The target is the Antitoxin SocA-like Panacea domain-containing protein from unclassified Candidatus Kentron.

Target sequence: MNRIIEDCLELLDGVSSSIRLKRGTVVSAEIMQSAYFLGWIHGFVTSNVVWRCMYKFDKPTMGFTIDGVLNSYFGEDADEKIERIESLLSNQNPEFLEGLDKGKVVADVIAGEIPERHPIVNAARKKLREWGHDPDARENTGRFFGVLVKVSLEDYFAPDWHKKSINIE

Starting nanobody, numbered sequentially: QVQLVESGGGLVQAGGTLKLSCAASGSSISDYFLAWYRQAPGKQRELVASINRNGNTEYADSVKGRFTISKDNAENTLYLRMNSLKPEDTAVYYCKAFRNSLVEFAEYWGQGTQVTVSS

Every structure and binding effect below is predicted by computer rather than measured.

## Mutant 1

Problem: Do N to G at position 54, N to F at 100 and L to G at 102 reduce the binder's affinity?

Solution: Yes, predicted affinity decreases. Originally, binder N54 in CDR2 hydrogen-bonds to target E116 and the I114 backbone. In CDR3, N100 hydrogen-bonds to target S47 and K104 and rests against V50 and W51, while binder L102 covers target L100, D101 and K104. The mutant cannot be placed reliably, and no single edit can be blamed.

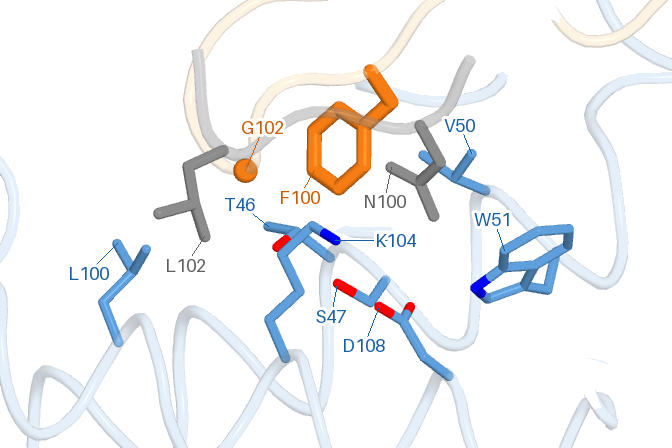
N to F at 100 and L to G at 102 near target S47, W51 and K104, with old side chains gray, new ones orange and target residues blue. Each close-up shows one of several predicted models, with close polar atoms joined by dashes; the text follows the consensus of the predictions, so the two can differ.

## Mutant 2

Problem: Evaluate N to Q at position 56, K to F at 96 and N to I at 100: better binder, worse binder, or equivalent?

Solution: Worse, by prediction. Binder N56 and K96 only graze target G112 and M54, respectively. Losing the well-connected N100 is a plausible cause, though the edits are not separated and the new arrangement is uncertain.

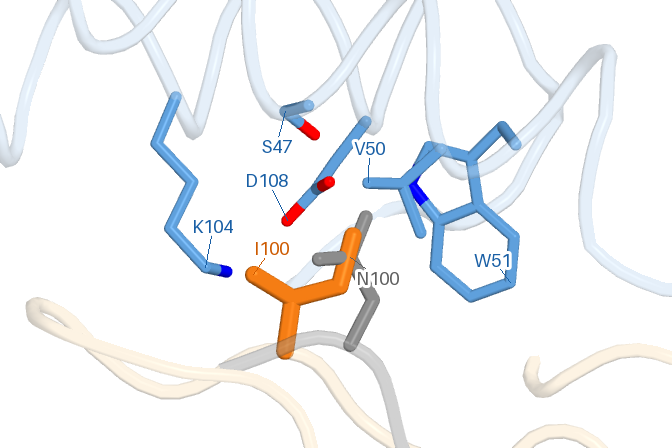
N to I at position 100, near target S47, V50 and W51.

## Mutant 3

Problem: Can F to E at position 33 with E to M at 104 be regarded as beneficial for target engagement?

Solution: No, the pair is predicted to be detrimental. Binder F33 in CDR1 lies against target W51, M54 and Y55, whereas binder E104 has no lasting contact. Glutamate may suit that hydrophobic patch poorly, especially near acidic target E113, but no dependable structure confirms this.

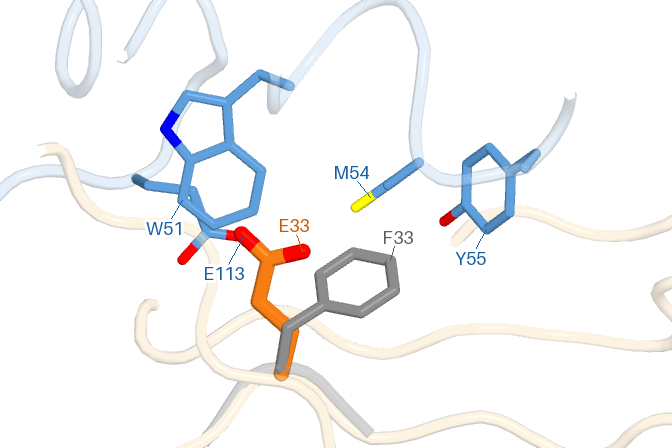
F to E at position 33, overlaid on the earlier design's pose, near target W51, M54, Y55 and E113.

## Mutant 4

Problem: Do N to H at position 52 and N to L at 100 reduce affinity?

Solution: Yes, computed affinity falls. Binder N52 hydrogen-bonds to the target G112 backbone and touches E113. Histidine is bulkier, and leucine cannot reproduce the side-chain hydrogen bonding of binder N100. Either could matter, since the mutant's placement is unresolved.

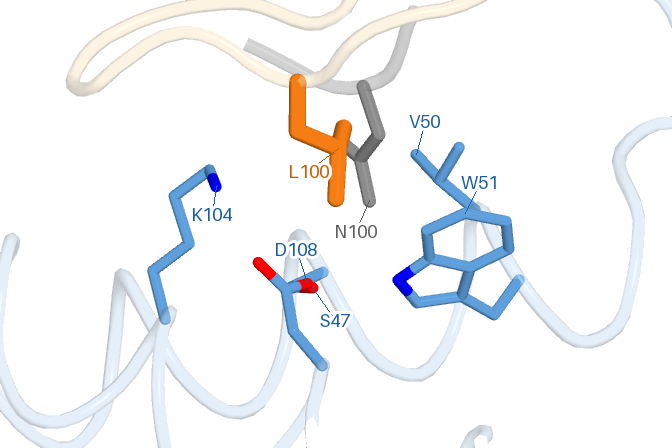
N to L at position 100, near target S47, V50 and W51.

## Mutant 5

Problem: Evaluate F to R at position 33: better, worse, or equivalent?

Solution: About equivalent in predicted binding, so the starting design remains the current lead. A flexible, positive side chain replaces the ring facing target W51, M54 and Y55. Its contacts cannot be assigned reliably, leaving the tie unexplained.

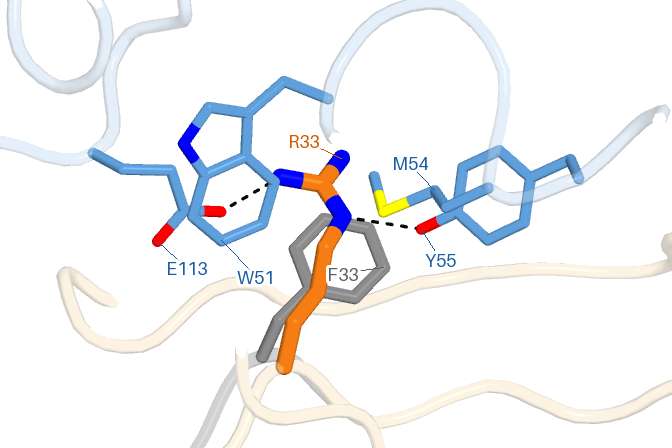
F to R at position 33, near target W51, M54, Y55 and E113.

## Mutant 6

Problem: Is N to T at position 100 beneficial for target engagement?

Solution: No, it is modelled as detrimental. This edit isolates binder N100. Threonine is polar but shorter and branched near the backbone, so it may miss target S47 or fit poorly against V50 and W51. Without a trustworthy structure, that remains an inference.

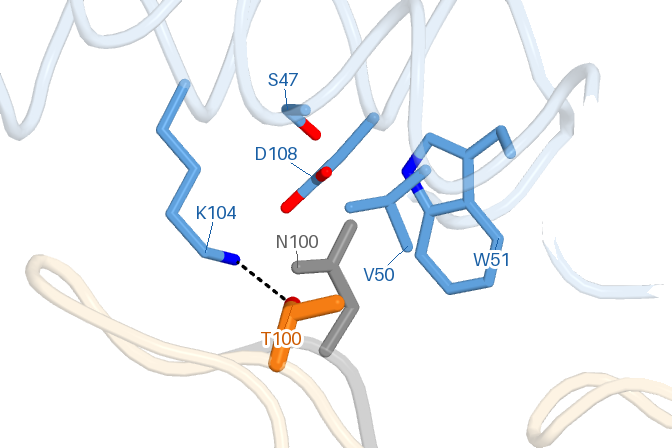
N to T at position 100, near target S47, V50 and W51.

## Mutant 7

Problem: Does K to R at position 96 reduce affinity?

Solution: No, predicted affinity increases, and this becomes the current lead. Binder K96 only brushes target M54, whereas R96 hydrogen-bonds to its backbone. Both are positive, so arginine's longer reach and additional hydrogen-bond donors probably explain the gain.

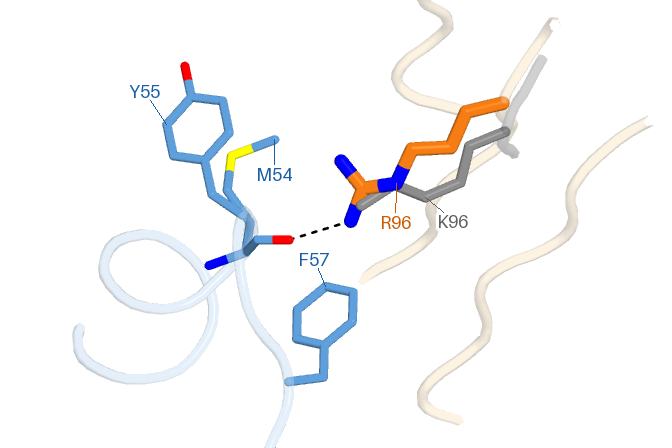
K to R at position 96, near target M54, Y55 and F57.

## Mutant 8

Problem: With binder R96 in place, evaluate F to R at position 33: better, worse, or equivalent?

Solution: A worse binder, as modelled. In the current lead, F33 rests on target M54. Arginine keeps that contact and adds a hydrogen bond to target Y55 and a salt bridge with E113. These contacts do not explain the decline, although removing water from a charged group can be costly.

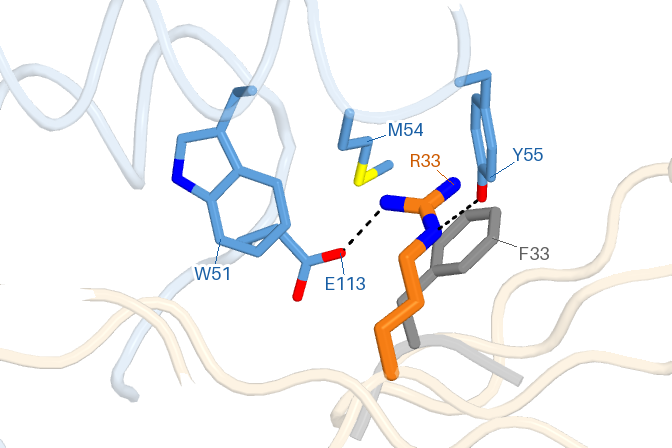
F to R at position 33, beside target W51, M54, Y55 and E113.

## Mutant 9

Problem: Can S to G at position 101 be regarded as beneficial?

Solution: Yes, it is predicted to help, and joins the current lead. Either residue only skims target K104, but neighboring binder L102 gains contact with target D101. Glycine's backbone freedom may let CDR3 settle more closely against this helix.

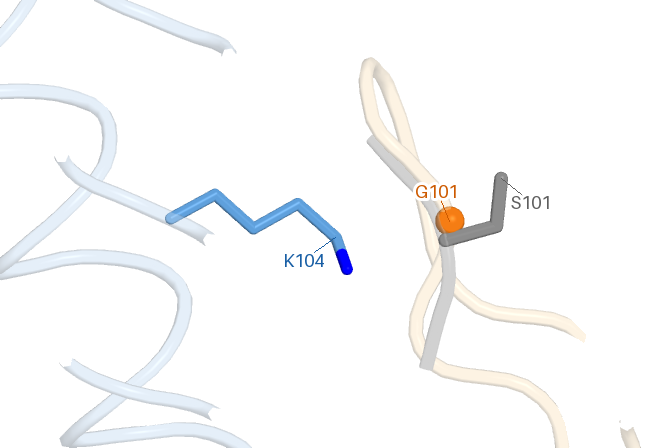
S to G at position 101, near target K104.

## Mutant 10

Problem: Do F to G at position 98 and G to M at 101 reduce affinity?

Solution: Yes, predicted affinity drops sharply. Glycine removes the binder F98 ring that covers target V50, W51 and M54, probably leaving a hydrophobic gap. Methionine also takes away the flexibility at binder position 101. No clear binding arrangement emerges, and their shares are unknown.

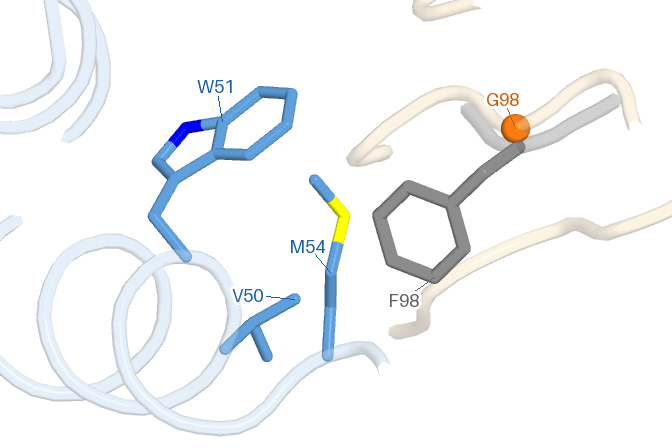
F to G at position 98, near target V50, W51 and M54.

## Mutant 11

Problem: Evaluate N to G at position 54, R to K at 96 and N to H at 100: better, worse, or equivalent?

Solution: Far worse, by prediction. Each edit replaces a hydrogen-bonding binder residue: N54 pairs with target I114 and E116, R96 with target M54, and N100 with target S47 and K104. The losses may accumulate, though the mutant's own contacts are uncertain.

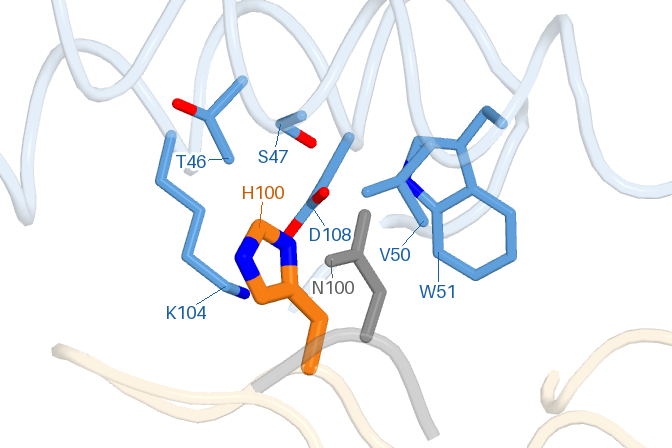
N to H at position 100, near target S47, W51 and K104.

## Mutant 12

Problem: Are F to R at position 33 and F to V at 105 together beneficial?

Solution: Yes, computed binding improves, and both enter the current lead. Binder R33 keeps contact with target M54, loses packing against Y55 and forms a salt bridge with E113. Binder V105 retains target V50 but trades K59 and M62 for F57. Binder E104 also loses its salt bridge to target K59. Since R33 alone does not help earlier leads, its value may depend on its surroundings; V105 is never tested alone.

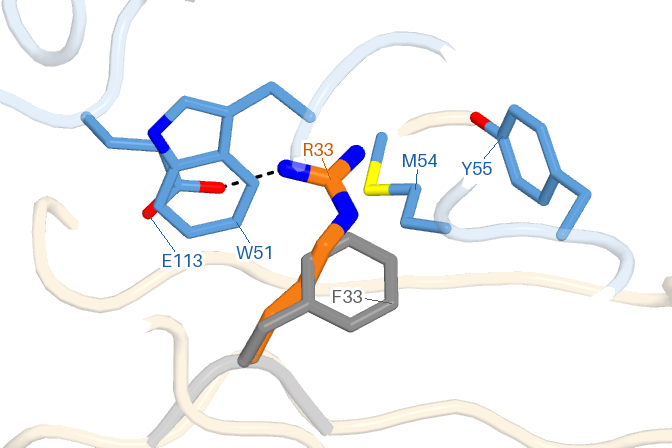
F to R at position 33, with target W51, M54, Y55 and E113.

## Mutant 13

Problem: Do I to V at position 29, T to I at 57 and V to L at 103 reduce affinity?

Solution: No, modelled affinity rises, and all three join the current lead. Binder positions 29 and 57 lack stable target contacts before and after. The longer L103 just reaches target L89, L97 and L100, and binder R33 gains packing against target Y55. Added hydrophobic contact may help, but no edit is isolated.

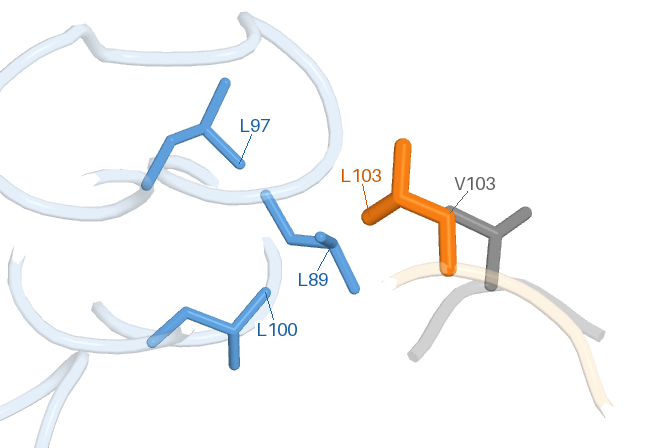
V to L at position 103, near target L89, L97 and L100.

## Mutant 14

Problem: Evaluate R to H at position 33 with E to R at 58: better, worse, or equivalent?

Solution: Roughly equivalent by prediction, so the current lead stays. Binder H33 preserves packing against target M54 and Y55 and the hydrogen bond to Y55, but loses the E113 salt bridge. Binder R58 leans on target Y55 instead of hydrogen-bonding to it. Binder N52 gains a hydrogen bond to target E113, while binder R53 loses contact with target P115. These changes may cancel.

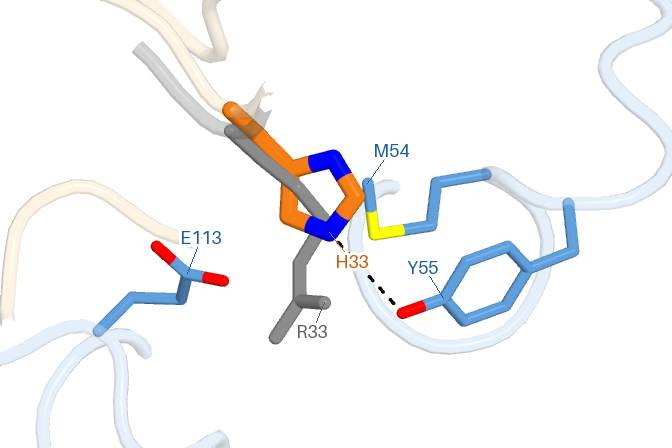
R to H at position 33, near target M54, Y55 and E113.

## Mutant 15

Problem: Can L to Y at position 102 be regarded as beneficial?

Solution: No, it is expected to weaken binding. Tyrosine still touches target L100 and D101 and adds a hydrogen bond to the L97 backbone, but gives up K104. The smaller leucine apparently fits this helical surface better.

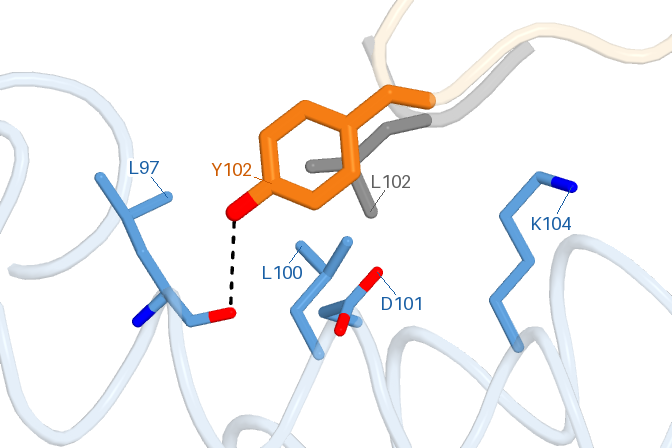
L to Y at position 102, near target L97, L100, D101 and K104.

## Mutant 16

Problem: Does S to K at position 50 reduce affinity?

Solution: Yes, predicted affinity falls steeply. Binder S50 in CDR2 hydrogen-bonds to target Y55. A long, charged lysine probably breaks that bond and crowds the tyrosine, although the mutant cannot be positioned with confidence.

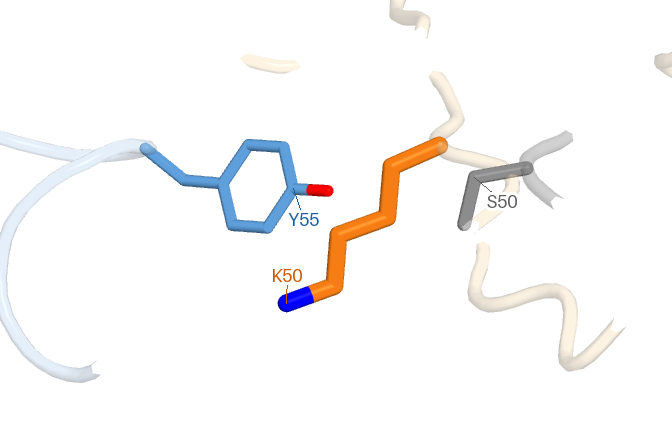
S to K at position 50, near target Y55.

## What the target wants

Mutant 13 is the best design overall, with a confidently modelled interface and far better predicted binding than the start. It carries I to V at position 29, F to R at 33, T to I at 57, K to R at 96, S to G at 101, V to L at 103 and F to V at 105.

Final sequence: QVQLVESGGGLVQAGGTLKLSCAASGSSVSDYRLAWYRQAPGKQRELVASINRNGNIEYADSVKGRFTISKDNAENTLYLRMNSLKPEDTAVYYCRAFRNGLLEVAEYWGQGTQVTVSS

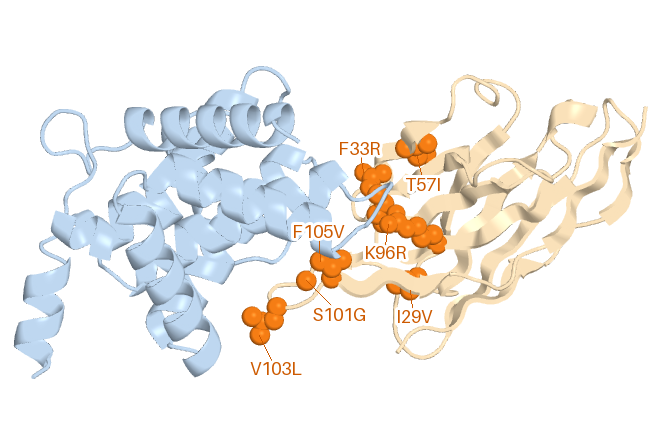
The final complex, with the target pale blue, the binder pale orange and side chains that differ from the start as orange spheres.

Against the target's helices, the predictions favor a closely fitted CDR3: aromatic F98 over target V50 and W51, the N100 amide at target S47, flexible G101, and aliphatic L102 against target L100, D101 and K104. Hydrophobic binder L103 and V105 are favored only as parts of combined edits.

Along the target's loops, they favor hydrogen-bond partners. Binder R96 reaches the target M54 backbone, and small binder S50 joins Y37 and E58 in bonding to target Y55. Binder N52, R53 and N54 engage the target from G112 to E116. Binder R33 links Y55 and E113 of the target, but features in an improvement only alongside V105.

The predictions argue against replacing binder N100, placing lysine at 50 or enlarging 102 to tyrosine. Combinations that strip binder positions 54, 98 or 102 to glycine, or put glutamate at 33, are also disfavored.